Side-chain edits to a minibinder against a Bradyrhizobium gamma-glutamylcyclotransferase family protein

The starting design was an 89-residue minibinder that laid its strands across helices and loops of the target, a gamma-glutamylcyclotransferase family protein from an unclassified Bradyrhizobium. Every structure and every shift in binding described here was computed, not measured.

Target sequence: MTVHLFVYGTLMRRARHPMAALLAAHADFVDEGQYAGRLYRVAHYPGVVPSQRPGEVVFGDIYRLRHPERLLRRLDVYEQAAFQSRRPVQYVRALQPVTLRDGASLDAFVYLYNRPVAGLTRIRRGRFLPARR

Starting binder: MRNGEKPRVNSYLAQPADRRVLRLVVRRVLRVVRRLRGLVRRTEFYYPGEDGITYYVVINFVDDGELVIVRIYDAATGREVLEVLLTYE

Modelled complex:
Amino acid sequence: MTVHLFVYGTLMRRARHPMAALLAAHADFVDEGQYAGRLYRVAHYPGVVPSQRPGEVVFGDIYRLRHPERLLRRLDVYEQAAFQSRRPVQYVRALQPVTLRDGASLDAFVYLYNRPVAGLTRIRRGRFLPARR
Amino acid sequence: MRNGEKPRVNSYLAQPADRRVLRLVVRRVLRVVRRLRGLVRRTEFYYPGEDGITYYVVINFVDDGELVIVRIYDAATGREVLEVLLTYE
């Protein structure tokens, strides 16, 4: 059984976040890819919602997970650990089609933003650049 | 050498903050983690900083504390200040 994960924010290799390092230590990088969606700035991290409009794409990294149950449990806690736990979780994990650089399609898990996007800045290029502090 | 008693500590500063105060907050976090790891799944507390910011700290223990995810917020704004990951084995 092969499980893939598409990441587009702080979990990308270029974000240099500790959770990105944890992901990389337990998964094999497959390729860069794209997802049919709209990218928004949530805080120091982004969120994606699905889109069926032509030309709306989000770029990111695709990993194959070595031990998906254990790793996804850890990532789910990270992605769902919220300041106010009574509100809907910020992200839900869903299986989504993604496209590799060669045009091939595969199903990968994606953490989809699960709160309203009204008022958030759209990242129209579809590529997140992590803030430097 | 017993690897399960001392964690690997990694942090990520999400916005500018007084680093001396944050070191004190993290010191309190480490004491709380040592006491509660393996006993609870989550704990939280407020830390009134000498910089005038009240910090809200959320600690999640994953896999009986093999991974500990710490998020430290400015309680007044709700904005994240610091993330700390503690990895045991």

Binder N10, Y12 and L85 covered the target's H17, P18 and M19, while binder N60, V62, L67 and I69 lay against its L22, R74, V77 and Y78. Between these patches, binder E83 hydrogen-bonded to target H17, H44 and Y78. The binder's acidic D63 and E66 faced a cluster of target arginines, and its Y56 and Y73 rested on target F83. Each step was made on the template, meaning the best design up to that point.

1. D63N with R71I gave a large predicted loss, and the starting design remained the template. Loop residue D63 had formed salt bridges with target R70, R73 and R74, and R71 on strand 4 had hydrogen-bonded to the backbone of target Y78 and A81. Asparagine has no charge and an isoleucine side chain cannot donate hydrogen bonds, so either edit could have hurt. The variant could not be placed reliably, leaving its contacts unknown.

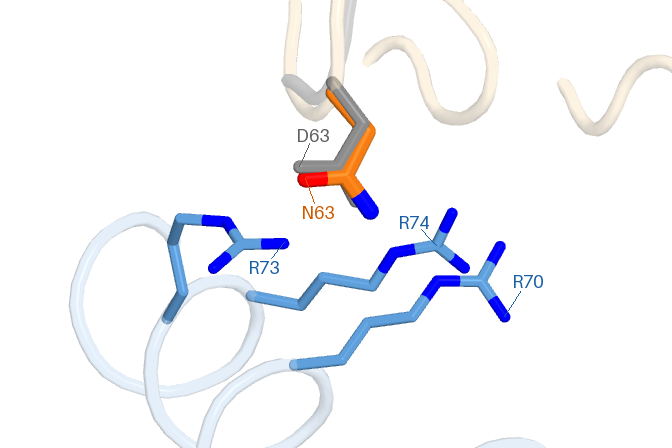
D63N near target R70, R73 and R74, with the variant laid onto the template's pose, the old side chain gray, the new one orange and target residues blue. Dashes in these pictures mark polar contacts in a single prediction; the description keeps to bonds found in a majority of the models.

2. Y12S plus G78M was computed to be unfavorable and was dropped. On strand 1, the tyrosine had lain against target H17, P18 and H44, whereas serine only grazed H17. The new loop methionine found no lasting partner. Losing the broad ring was the likelier cause, though the edits were not separated.

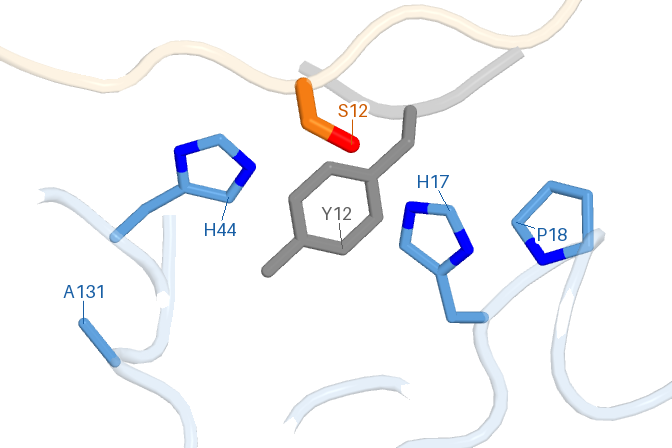
Y12S with target H17, P18, H44 and A131.

3. Y56R left predicted binding about unchanged, and the template stood. Arginine on strand 3 gave up the tyrosine's packing with target F83, and binder Y73 lost its contact there too. That patch apparently contributed little.

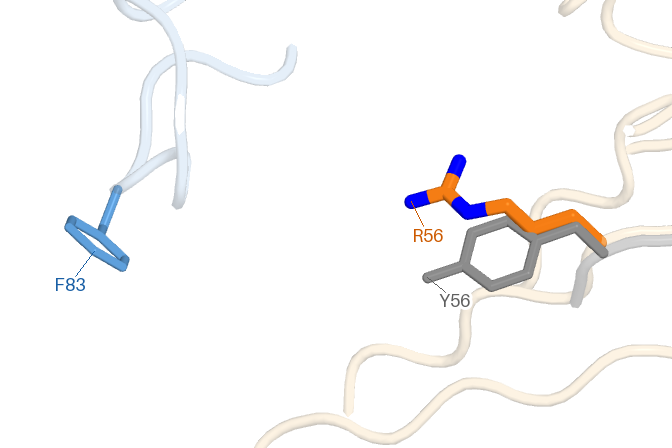
Y56R beside target F83.

4. L13I was computed to be neutral and was not kept. The loop leucine had brushed target R133, and isoleucine made a backbone hydrogen bond to it. R133 ends the target chain, where flexibility may limit the value of such a bond.

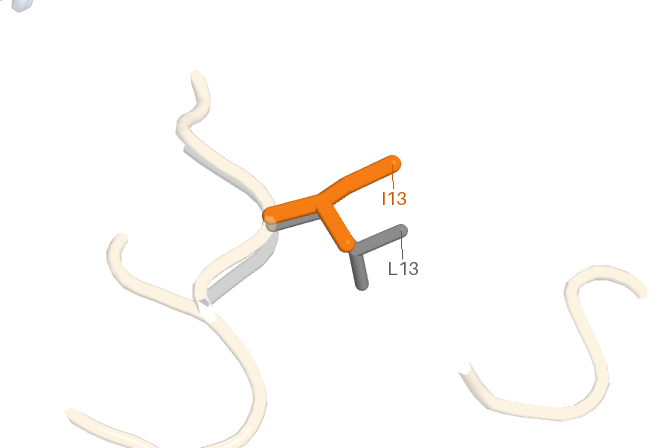
L13I, with no target residue near enough to draw.

5. With Q15R, predicted binding was again essentially unchanged, so Q15 stayed. This loop position went from skimming target R133 to having no persistent contact, suggesting that little was at stake.

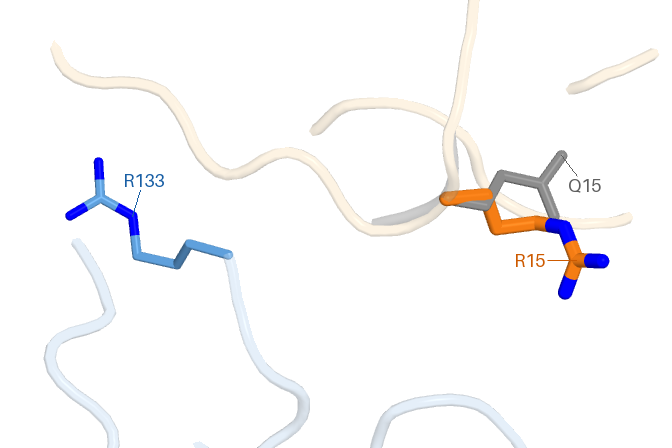
Q15R and target R133.

6. N10Y and I69M together brought no clear predicted gain or loss, and neither was retained. Tyrosine on strand 1 sat on target P18, as asparagine had. Methionine on strand 4 kept target V77 and Y78 and also reached M19 and R74, while binder E83 stopped packing against Y78. The larger side chains seemed to fit without adding a net benefit.

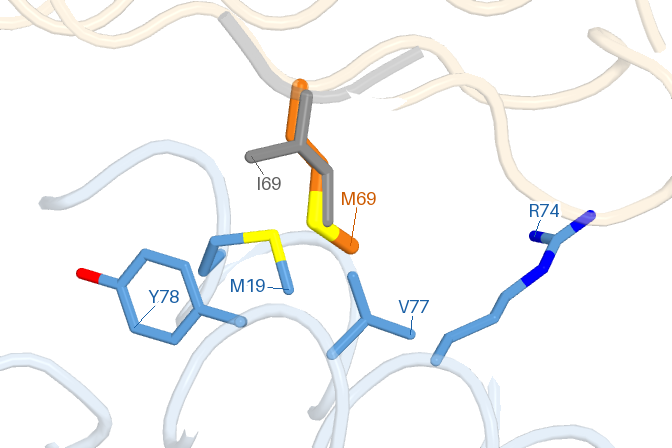
I69M among target M19, R74, V77 and Y78.

7. The A14Q, I69V variant was expected to be a much weaker binder and was discarded. Loop residue A14 had touched target H44 and made a backbone hydrogen bond to R133, and I69 had packed against target V77 and Y78. Glutamine might have crowded its site, or the shorter valine left a gap, but there was no dependable pose to judge from.

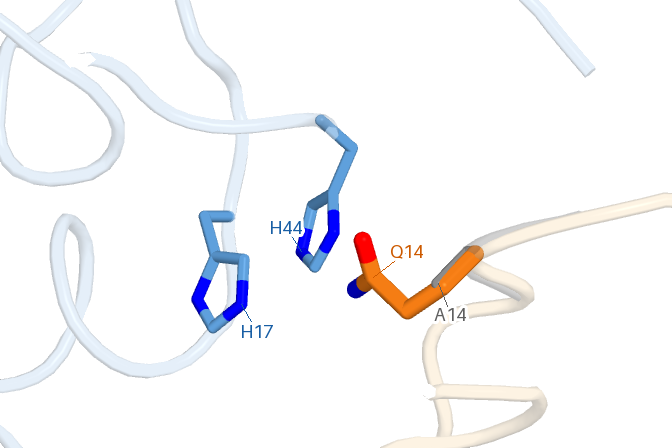
A14Q near target H17 and H44, with the variant laid onto the template's pose.

8. K6R with N10A improved predicted binding, and both entered the template. Loop position 6 had no stable target contact before or after, and alanine kept the asparagine's packing on target P18. A methyl group may suit proline's nonpolar ring better than an amide does, but the contacts did not explain the gain or show which edit supplied it.

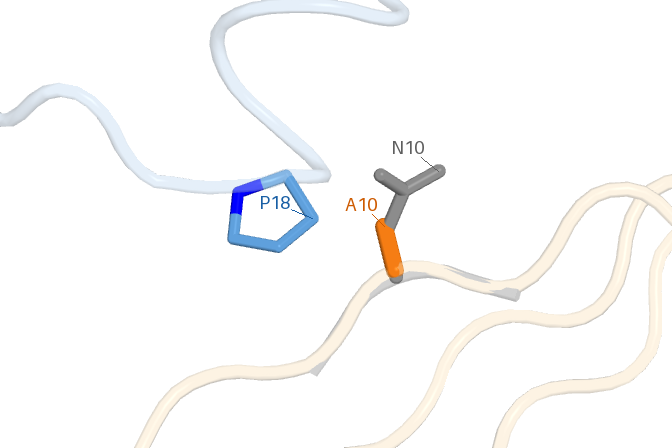
N10A beside target P18.

9. Y12S paired with Y56S was computed to be strongly unfavorable and was not adopted. Serine at 12 again kept only a glancing contact with target H17, and serine at 56 let go of target F83. As in step 2, binder R71 lost its packing on target Y78, and binder E80 its packing on H44. The repeat suggested that Y12 helped seat other parts of the interface, though Y56S may have added to the damage.

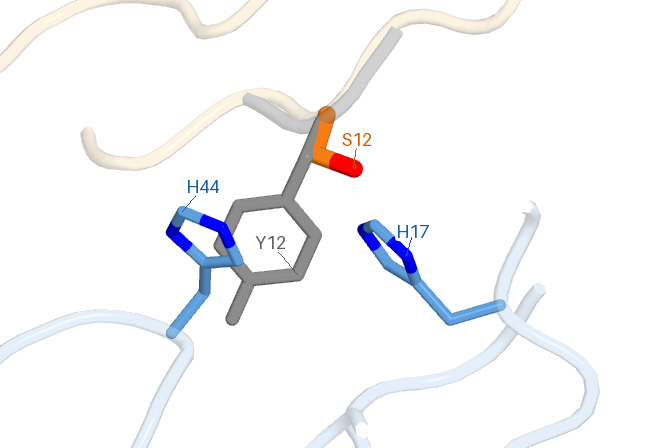
Y12S near target H17 and H44, with the old binder laid onto the new pose.

10. A14P and R71K produced a predicted gain, and this variant became the template. Proline kept the loop against target H44, and lysine preserved both the packing and the backbone hydrogen bond with target Y78. On strand 2, binder R42 gained a hydrogen bond to the backbone of target A82. Proline may have stiffened the loop in a useful shape, but neither edit could be credited alone.

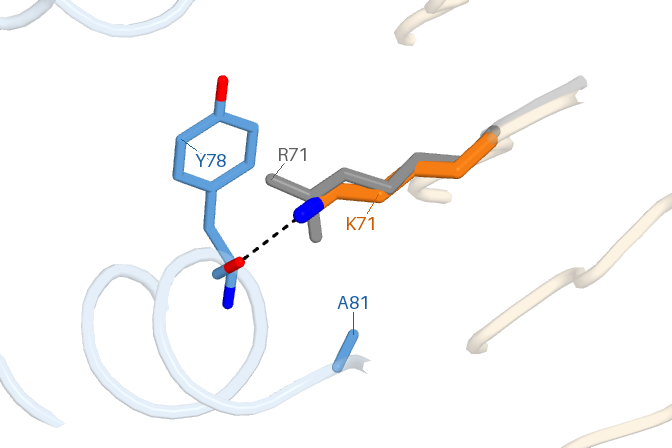
R71K with target Y78 and A81.

11. E83Y reduced predicted binding, so the glutamate stayed. This strand 5 position traded hydrogen bonds to target H17 and Y78 for ring packing on H17, H44 and Y78. Binder Y12 also came away from target H44, and the R42 hydrogen bond disappeared. The new packing seemingly did not repay what was given up.

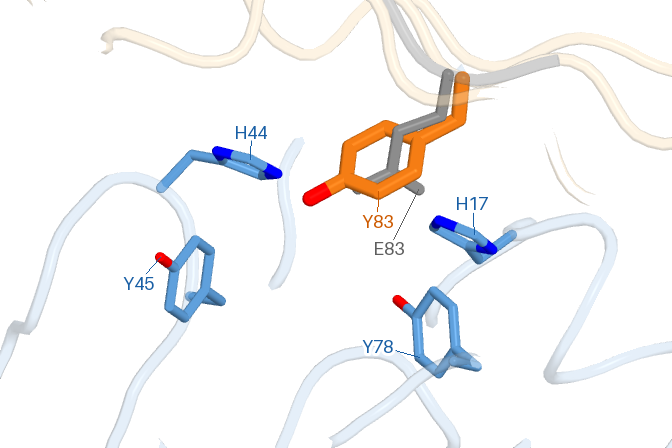
E83Y among target H17, H44, Y45 and Y78.

12. I69N caused a large predicted loss and was rejected. Isoleucine had pressed against target V77 and Y78, but asparagine scarcely reached M19 and Y78, and binder E83 lost its hold on Y78 too. Since methionine had been tolerated in step 6, the probable trouble was a short polar group in a site that needed hydrophobic bulk.

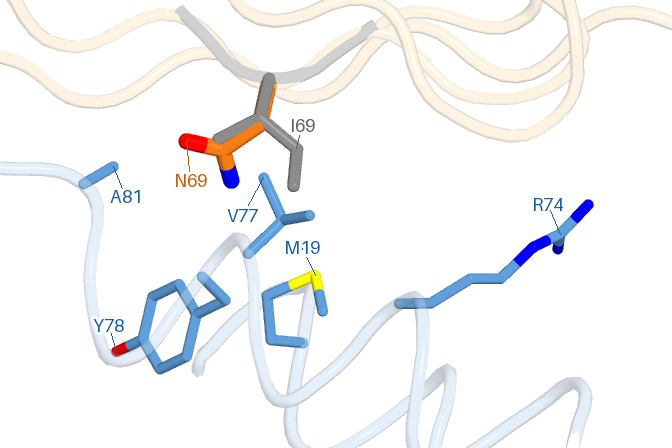
I69N with target M19, R74, V77, Y78 and A81.

13. E83F was computed to be strongly favorable and joined the template. Phenylalanine gave up the glutamate's hydrogen bonds and packed against target H17, P18, M19 and Y78, although binder Y12 lost target H44 and binder L67 lost target L22. Unlike tyrosine in step 11, it reached the nonpolar P18 and M19. The two rings differ only by a hydroxyl, which is costly to bury and may have kept tyrosine from settling into the same place.

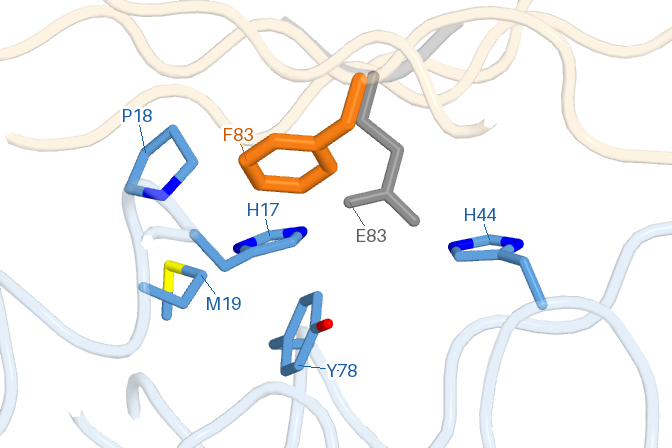
E83F among target H17, P18, M19, H44 and Y78.

14. After A10G, predicted binding was about the same, and alanine was kept. Removing the methyl left only a faint contact with target P18, implying that this packing was not essential in this template.

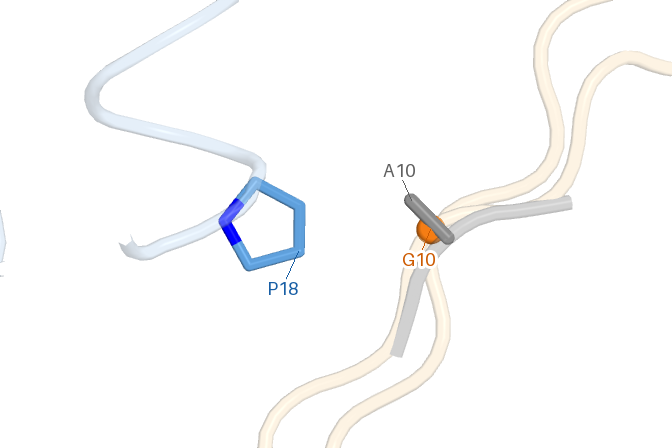
A10G beside target P18.

15. L67I with L85E sharply reduced predicted binding, and the template was left as it was. Isoleucine on strand 4 still lay against target R74. On strand 5, leucine had covered target P18 and M19, but glutamate kept only P18. A charge on this hydrophobic patch was the more plausible cause, although L67I was never tested alone.

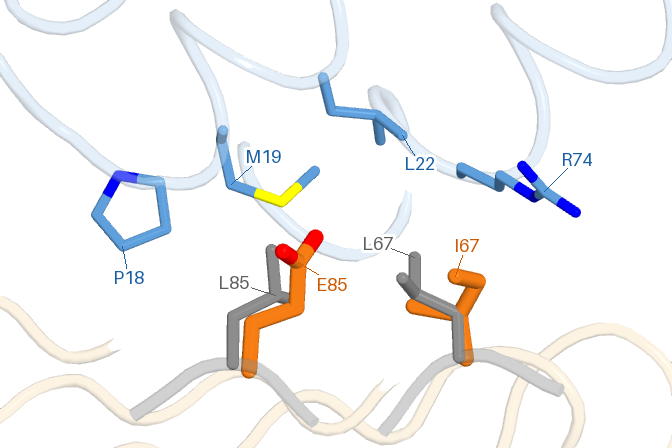
L85E and L67I with target P18, M19, L22 and R74.

16. Combining A10W and E80T gave what was expected to be a far weaker binder, so neither was carried forward. Tryptophan still met target P18, the loop threonine still met target H44, and binder L67 regained target L22. The contacts therefore did not explain the loss. Tryptophan's bulk and the removal of the E80 charge were both possible causes.

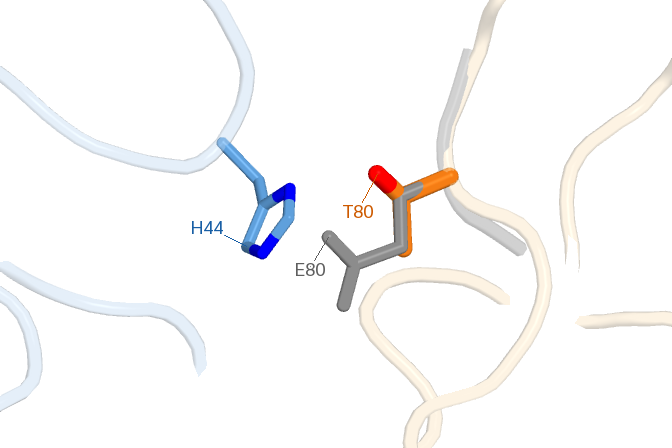
E80T beside target H44.

The best design was the one from step 13, carrying K6R, N10A, A14P, R71K and E83F. It was expected to be a much stronger binder than the start, and its interface was predicted with confidence.

Final binder: MRNGERPRVASYLPQPADRRVLRLVVRRVLRVVRRLRGLVRRTEFYYPGEDGITYYVVINFVDDGELVIVKIYDAATGREVLFVLLTYE

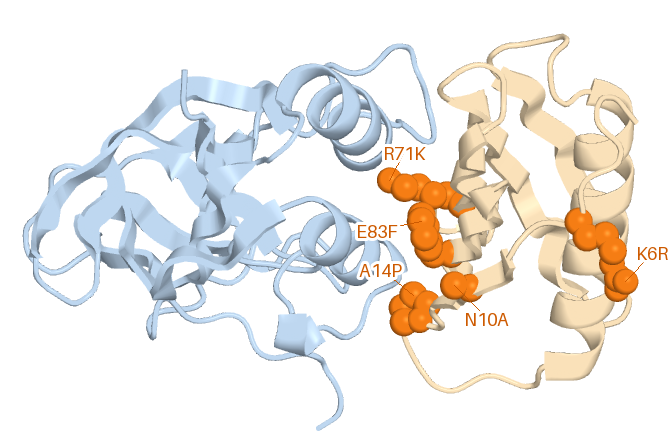
The whole final complex, with the target pale blue, the binder pale orange and side chains that differ from the start as orange spheres.

Overall, the predictions favored hydrophobic cover over target H17, P18, M19, V77 and Y78. The clearest evidence was for phenylalanine at binder position 83 and a sizeable nonpolar residue, such as isoleucine, at 69. Paired edits also pointed to keeping the aromatic Y12, the aliphatic L85, an acid at 63 facing the target's arginines, and a lysine or arginine at 71 to bond with the backbone of target Y78. Alanine at 10 and proline at 14 each came with a predicted gain, though only as half of a pair.

Binder positions 13, 15 and 56 tolerated the single edits tried. The predictions argued against tyrosine at 83 and a short polar residue at 69 and, less certainly, against serine at 12 and a negative charge at 85.